A phenylalanine in a loop, just beyond a short helix, marks one edge of the site studied here on a histidine kinase from Pseudomonas. A 76-residue minibinder was varied against it, and each design was compared with its parent, the best design up to that point. Nothing was tested at the bench: all structures and effects on binding are a model's predictions.

Target sequence: MYQPYVLIHQARPSHQILLHQALNAQGMFNVRISANATDLDACLAAERRPDLLILDHAMPTRAGLSLLALQHRSRALLFVGQATPKHQNLAQEARKRGLWVLAELPWPLSTTRLQRALQALQVRPWRRIQTVMSAPHAQ

Starting binder: SENLFGGNYIYKDPKEKKEAKKLIKKIFKLVKKKENKLSKEDKKEFEEQSKGEPKALEKQLLKISPSQIENFLAQQ

The predicted pose of the binder on its target:
Amino acid sequence: MYQPYVLIHQARPSHQILLHQALNAQGMFNVRISANATDLDACLAAERRPDLLILDHAMPTRAGLSLLALQHRSRALLFVGQATPKHQNLAQEARKRGLWVLAELPWPLSTTRLQRALQALQVRPWRRIQTVMSAPHAQ
Amino acid sequence: SENLFGGNYIYKDPKEKKEAKKLIKKIFKLVKKKENKLSKEDKKEFEEQSKGEPKALEKQLLKISPSQIENFLAQQ
Repeated sequence: MYQPYVLIHQARPSHQILLHQALNAQGMFNVRISANATDLDACLAAERRPDLLILDHAMPTRAGLSLLALQHRSRALLFVGQATPKHQNLAQEARKRGLWVLAELPWPLSTTRLQRALQALQVRPWRRIQTVMSAPHAQ
Repeated sequence: SENLFGGNYIYKDPKEKKEAKKLIKKIFKLVKKKENKLSKEDKKEFEEQSKGEPKALEKQLLKISPSQIENFLAQQ
């Protein structure tokens, strides 16, 4: 069975462990962890890009916006944690840029919501989906 | 209830399943070591945010081949 490649980018070791275990509980075992920007750059420079990049929604806004400006980072994004209330919502910005955001999941992780998000990852490659360019706000 | 991305591996005999369970125990020991190395602050965060069921990971690992379990162990 094909295993999607998931890259977890989280600075806190507790969050790394929790996310890794949550993905394994869904049957996803092709998982790599990136703890810092240097390691993330190395992982994204590798020949195979992640199918899913999991980001800390509470990450510093500047770092998040710089990451969103990079091309070919992953097929899909998942934001975990609480968005910074006084700053730009990174998931919203990703959507404005046409990036595929599966979900925004708070801590503690809901098994049901995570499963739904991951189901969208598996289904979307098989569906004919109207492009973001055909949406009213894109034109 | 469904394994979205795993297989439905069928063990050849009880001996193979027993060896798979030994590999799974090694995985849990490594996971526990990582948890025990957490700082006091991160242990608090881990415990506060931990809502997982005790056997969810074992259930999923038993659905893949022993060689796939071994590859997962090597990633720890």

## Design 1: Glu35Val

Glu35, in the binder's first helix, lay against target Ile17 and hydrogen-bonded to target Gln21. Replacing it with valine was expected to enhance affinity greatly, and this design became the parent. Val35 made no lasting contact, but the binder shifted, and its Phe72 moved from target Phe29 to Ala25. The benefit may have come from releasing a polar contact that held the binder in a poorer position.

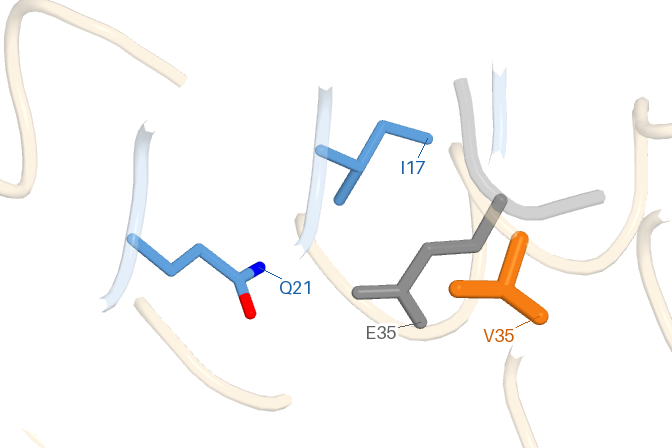
Glu35Val near target Ile17 and Gln21, with the old side chain gray, the new one orange and target residues blue. Only one of the repeated predictions is pictured each time, with dashes for its possible hydrogen bonds; the text counts only contacts that most of the models share.

## Design 2: Glu53His and Ile64Tyr

Glu53, in the binder's third helix, touched target Ser110 and hydrogen-bonded to Thr111, while Ile64, in the following loop, grazed target Asn24 and Ala25. The pair was predicted to destabilize the complex. In a shifted pose, His53 had no steady partner and Tyr64 met target Phe29. Either the lost anchorage or the bulky ring could have been responsible.

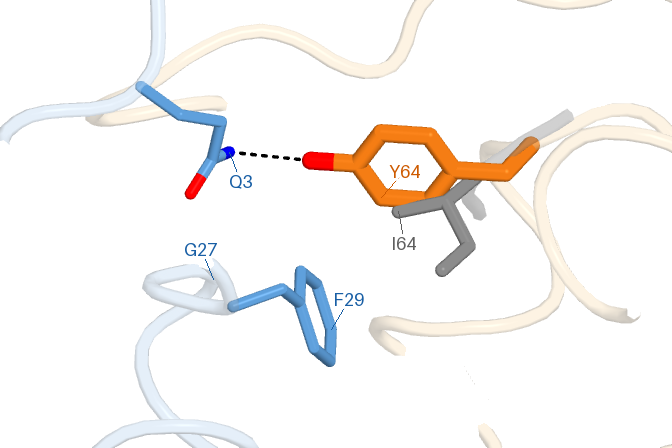
Ile64Tyr with target Gln3, Gly27 and Phe29, the parent overlaid on the new pose.

## Design 3: Glu2Ile and Ile64Leu

Glu2, in the binder's N-terminal loop, had no steady contact, and Ile64 only skimmed target Asn24 and Ala25. This design was far less likely to bind, by the model. Ile2 stayed unengaged and Leu64 reached target Phe29, but the binder moved, losing the hydrogen bond from its Glu53 to target Thr111. The contacts did not readily explain so large a penalty.

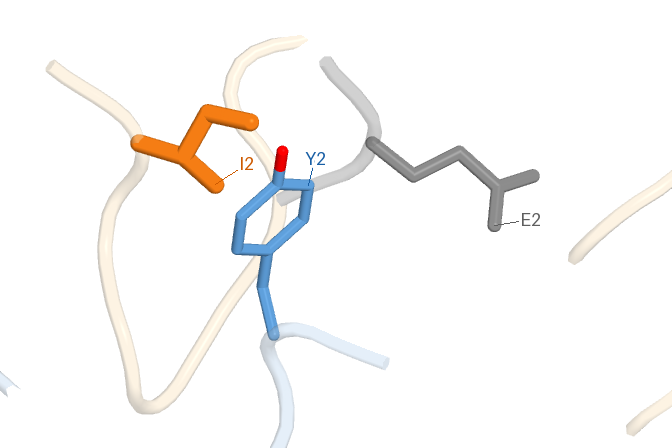
Glu2Ile near target Tyr2, the parent overlaid on the new pose.

## Design 4: Phe5Leu and Glu45Met

Binder Phe5 rested on target Met28, Leu118, Gln119 and Gln122. Glu45, in the binder's second helix, formed a salt bridge with target Arg12 and a hydrogen bond with His15. Together the mutations were expected to reduce affinity sharply. Leu5 merely brushed target Gly27, and Met45 turned to target Leu18 and Trp107 as the pose changed. Methionine may have drawn the helix toward a more hydrophobic patch, though its effect was not isolated.

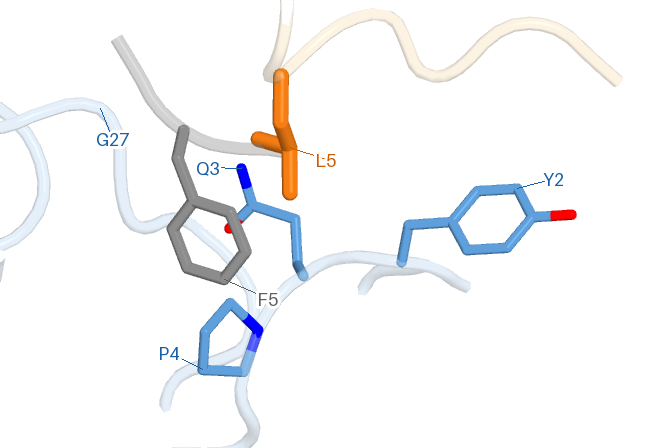
Phe5Leu with target Tyr2, Gln3, Pro4 and Gly27, the parent overlaid on the new pose.

## Design 5: Lys34Gln and Gln60Met

Binder Lys34 leaned on target Ile17, and binder Gln60 on target Ala25 and Thr111. The model predicted a less stable complex. Gln34 scarcely reached Ile17, Met60 lay over target Ala25 and Gly27, and binder Gln75 lost its hydrogen bond to target His20. Lysine's long hydrocarbon stem may have covered Ile17 better, but either mutation could have carried the cost.

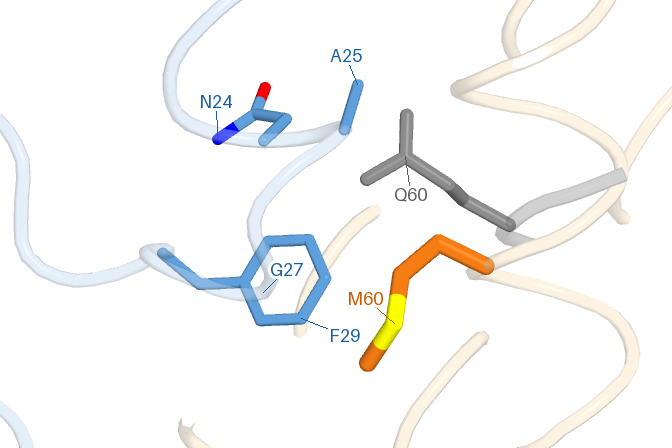
Gln60Met with target Asn24, Ala25, Gly27 and Phe29, the parent overlaid on the new pose.

## Design 6: Phe5Ser

This mutation removed the binder ring that sat against target Met28, Leu118, Gln119 and Gln122. Predicted affinity was essentially unchanged, and the parent was kept. Ser5 only grazed target Gln115 and Gln119, which suggests that the ring, however well seated it looked, had contributed little.

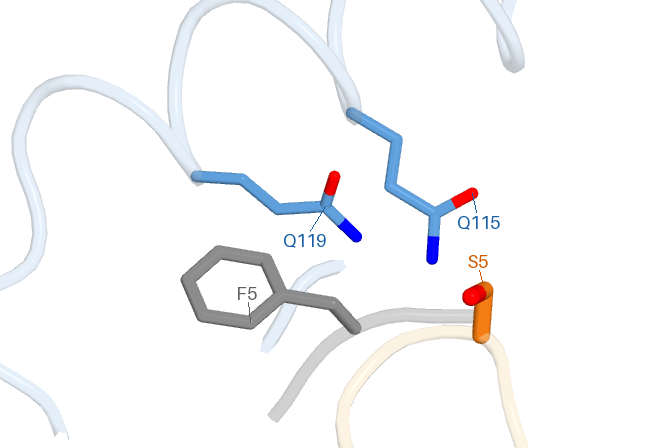
Phe5Ser near target Gln115 and Gln119, the parent overlaid on the new pose.

## Design 7: Phe46Trp and Gln49Leu

In the binder's second helix, Phe46 covered target Ile17 and Leu18, and Gln49 touched target Leu18 and Trp107. The double mutant was less likely to bind, by the model. Both new residues kept those partners, and Trp46 also reached target Ser14, while binder Asp42 lost its bonds to target Arg12 and Ser14. The larger indole may have crowded this polar corner.

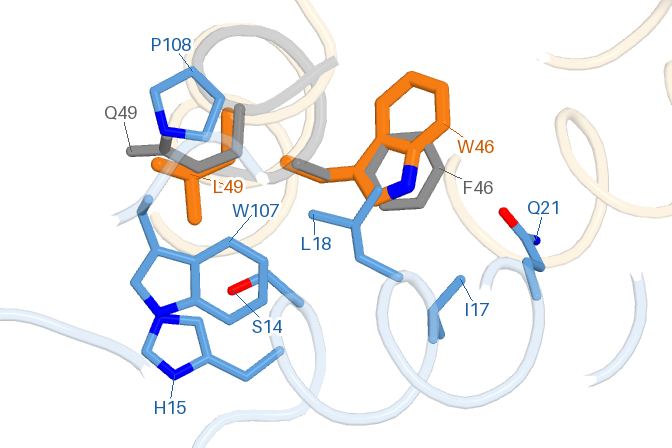
Phe46Trp and Gln49Leu with target Ser14, Ile17, Leu18 and Trp107.

## Design 8: Gln60Asn and Ile64Leu

Binder Gln60 spanned target Ala25 and Thr111, while binder Ile64 hovered near target Asn24 and Ala25. These mutations were predicted to stabilize the complex, and both were carried forward. Asn60 kept only a faint contact with Thr111, and binder Leu61 and Leu64 settled on Ala25. A shorter residue at 60 perhaps let the leucines approach the alanine's methyl group. Leu64 had also appeared in design 3, so its value probably depended on the accompanying mutation.

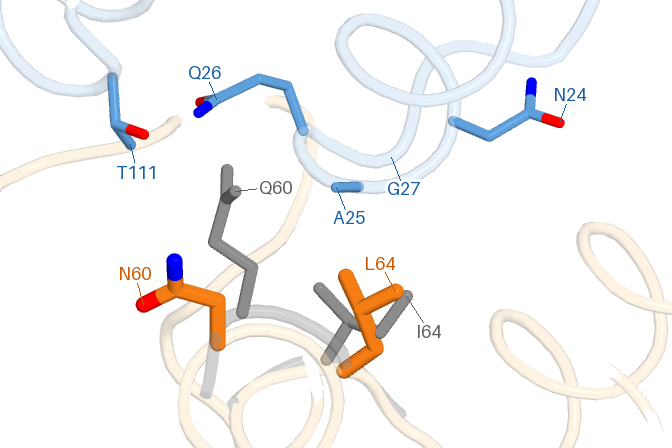
Gln60Asn and Ile64Leu with target Asn24, Ala25, Gln26, Gly27 and Thr111.

## Design 9: Glu53Leu

In the new parent, binder Glu53 no longer had a steady partner. Leucine here was expected to reduce affinity. It reached target Gln21 and Ala22, but the binder moved, and its Asp42 and Glu45 gave up some contacts with target Arg12 and Ser14. The added packing apparently did not pay for the rearrangement.

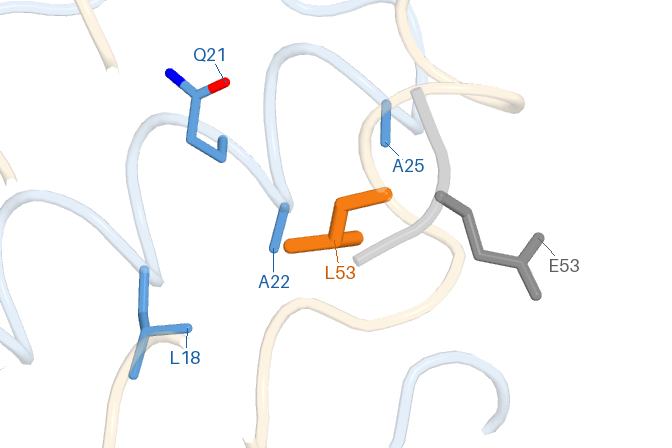
Glu53Leu with target Leu18, Gln21, Ala22 and Ala25, the parent overlaid on the new pose.

## Design 10: Leu4Met and Leu64Phe

Binder Leu4 touched target Gln122, and binder Leu64 sat on target Ala25. The combination was predicted to destabilize the complex severely. Met4 kept the same partner, whereas Phe64 moved to target Gly27 and Phe29, and binder Leu61 left Ala25 in the altered pose. As in design 2, an aromatic ring at 64 may have been too bulky, although neither design tested it alone.

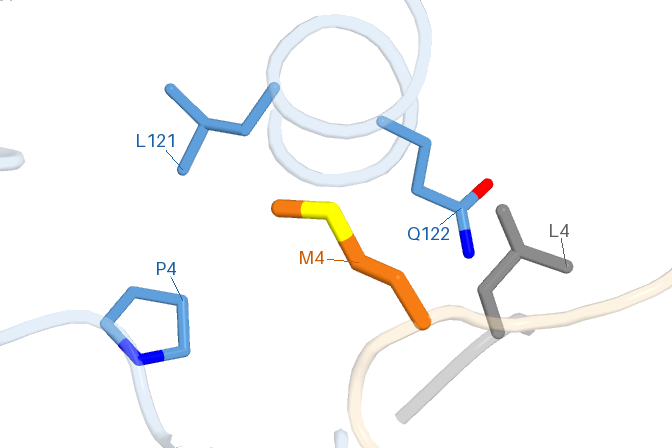
Leu4Met beside target Pro4, Leu121 and Gln122.

## Design 11: Leu57Ile

Leu57, in the binder's third helix, made no lasting contact in the parent. With isoleucine the binder was about as likely to bind, by the model, and the parent stayed. Ile57 did not engage the target either, so a change in branching presumably had little to act on.

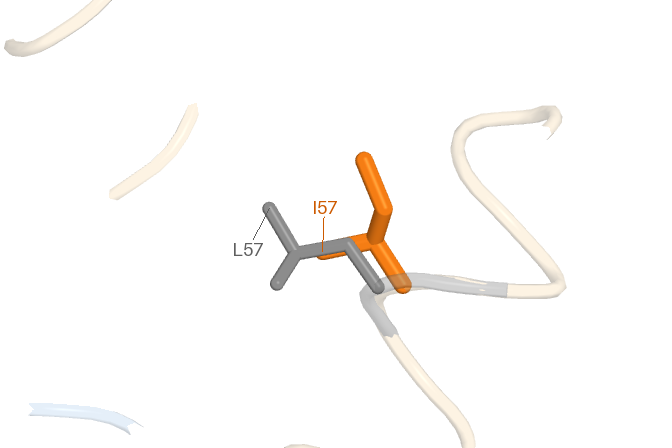
Leu57Ile, with no target residue near enough to draw.

## Design 12: Glu53Leu and Leu57Ile

Neither Glu53 nor Leu57 of the parent held steadily to the target. Mutating both was expected to enhance affinity, and this design became the parent. The binder repositioned, with Leu53 on target Gln21 and Ala22, and Ile57 on target Gln21, Asn24 and Ala25.

On the same parent, one mutation had been unfavorable alone and the other neutral, so the gain required both. A plausible reading is that Leu53 drew the third helix into a position where the branched Ile57, a turn along, could fit against the target helix.

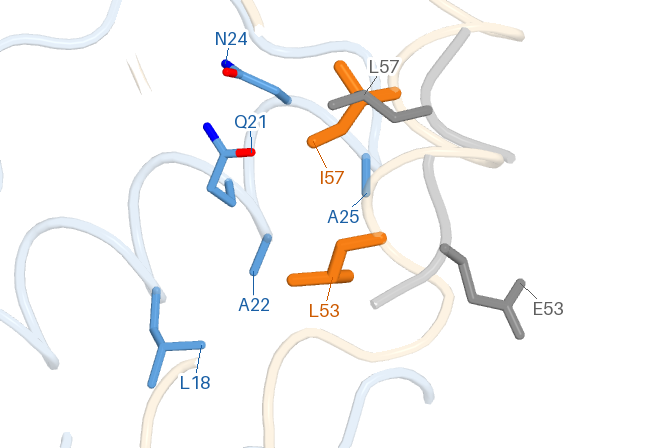
Glu53Leu and Leu57Ile with target Gln21, Ala22, Asn24 and Ala25, the previous parent overlaid on the new pose.

## Design 13: Glu45Ile and Phe72Trp

Binder Glu45 paired with target Arg12 and hydrogen-bonded to Ser14 and His15, while Phe72, in the binder's fourth helix, met target Phe29. Predicted stability hardly moved, and neither mutation was kept. Ile45 retained only a contact with Ser14. Trp72 added a contact with target Asn24 and a hydrogen bond to the Phe29 backbone. Gains and losses may have cancelled, or both may have been small.

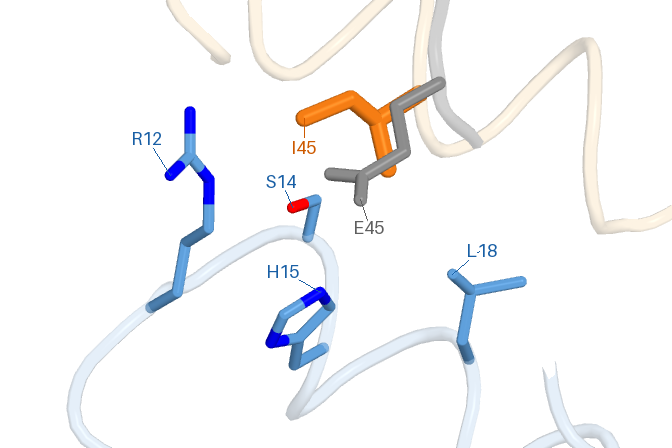
Glu45Ile with target Arg12, Ser14, His15 and Leu18.

## Design 14: Asn60Gln and Phe72Tyr

Binder Asn60 hydrogen-bonded to the backbone of target Ala25 and touched Gly27 and Phe29, sharing the latter with binder Phe72. The mutations were expected to leave affinity much as it was, so the parent remained. Gln60 spread along the same stretch without the backbone bond, and Tyr72 hydrogen-bonded to target His20 and Asn24. One set of polar contacts may have offset the other.

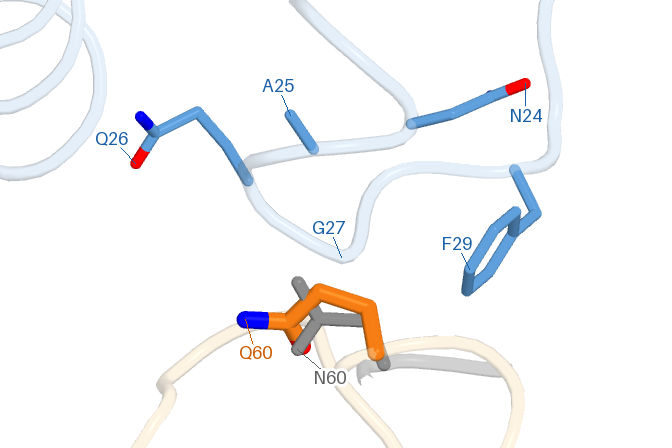
Asn60Gln with target Asn24, Ala25, Gln26, Gly27 and Phe29.

## Design 15: Val31His and Ser50Trp

Binder Val31 rested against target Gln21, and binder Ser50 lightly brushed target Leu18. By the model, the enlarged pair made binding less likely. His31 gained a hydrogen bond to Gln21, but Trp50 made only glancing contact, and binder Val35 left target Ile17. The extra bulk seemingly disturbed existing packing while adding little of its own.

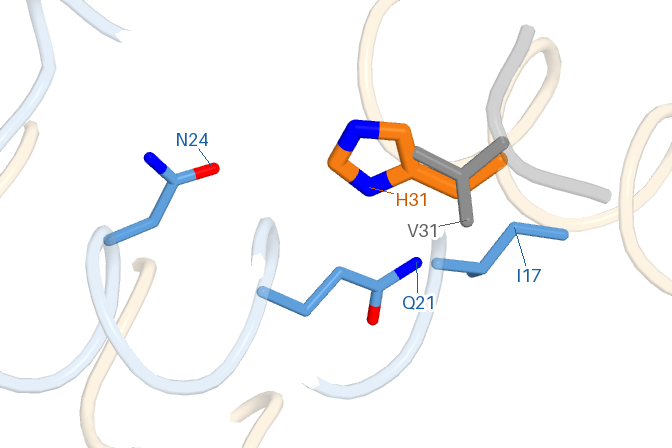
Val31His beside target Ile17, Gln21 and Asn24.

## Design 16: Phe5Trp

In this parent, binder Phe5 touched only target Gly27. Tryptophan was predicted neither to stabilize nor to destabilize the complex, and was not retained. It lay across target Pro4, Met28, Leu118, Leu121 and Gln122, while binder Leu4 lost its backbone hydrogen bond to Gln122. As with serine, the extent of contact at this loop position seemed to matter little.

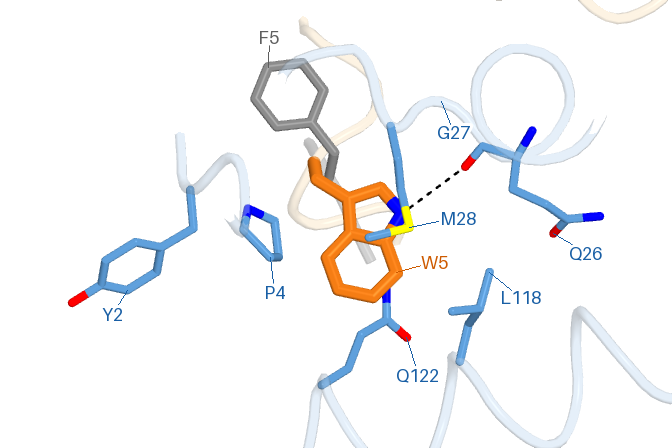
Phe5Trp with target Pro4, Gly27, Met28, Leu118 and Gln122.

## Design 17: Glu2Asp and Asp42Ser

Binder Glu2 was unengaged, whereas binder Asp42 formed a salt bridge with target Arg12 and touched Ser14. Expected affinity stayed level, and the parent stood. Asp2 found no partner, and Ser42 only skimmed Ser14. The salt bridge was apparently dispensable, as is common where water competes for surface charges.

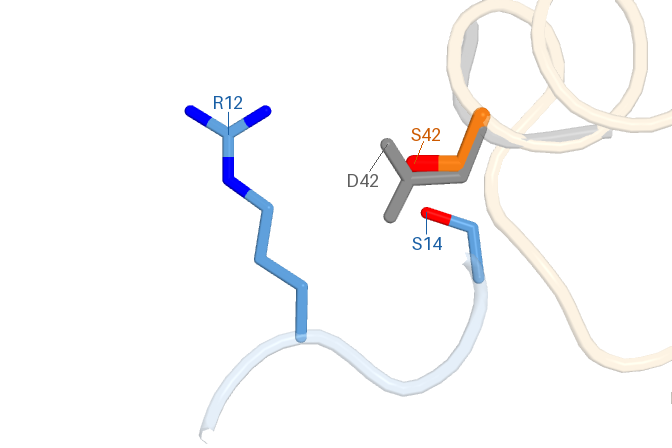
Asp42Ser near target Arg12 and Ser14.

## Design 18: Phe5Lys and Glu45Asp

Binder Phe5 lay on target Gly27, and binder Glu45 bonded to target Arg12, Ser14 and His15. The model found this design about as likely to bind as the parent, which was retained. Neither Lys5 nor the shorter Asp45 held a steady contact, suggesting that neither position was essential in this pose.

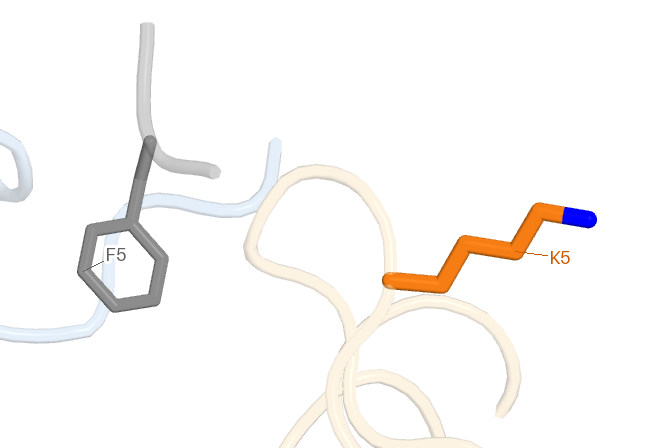
Phe5Lys, the parent overlaid on the new pose, with no target residue near enough to draw.

## What the target wants from a binder

Design 12 was the best overall. It carried Glu35Val, Glu53Leu, Leu57Ile, Gln60Asn and Ile64Leu, and was predicted to form a far more stable complex than the starting binder.

Final binder: SENLFGGNYIYKDPKEKKEAKKLIKKIFKLVKKKVNKLSKEDKKEFEEQSKGLPKAIEKNLLKLSPSQIENFLAQQ

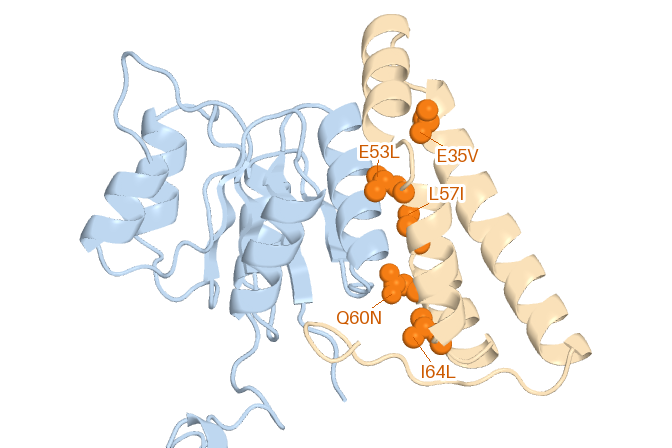
The final complex, with the target pale blue, the binder pale orange and side chains that differ from the start as orange spheres.

The predictions favored moderately sized hydrophobic side chains along the target helix from Ile17 to Ala25. Binder Val35, Leu38 and Phe46 covered target Ile17, with valine strongly preferred to glutamate at 35. Binder Leu53 and Ile57 continued the strip over target Gln21 to Ala25, and helped only as a pair. Binder Asn60, Leu61, Leu64 and Phe72 gathered around target Phe29, with a short amide at 60 and leucine at 64 favored when introduced together.

The edges were more permissive. Binder position 5 accepted small, aromatic or charged residues, and either salt bridge to target Arg12 could be lost from the final design at little predicted cost.

The predictions argued against aromatic rings at binder position 64, added bulk at 31, 46 and 50, methionine at 45 or 60, and isoleucine at 2, though each of these warnings came from paired mutations. Extra contacts alone were a poor guide: the model favored side chains that fitted together along the central target helix.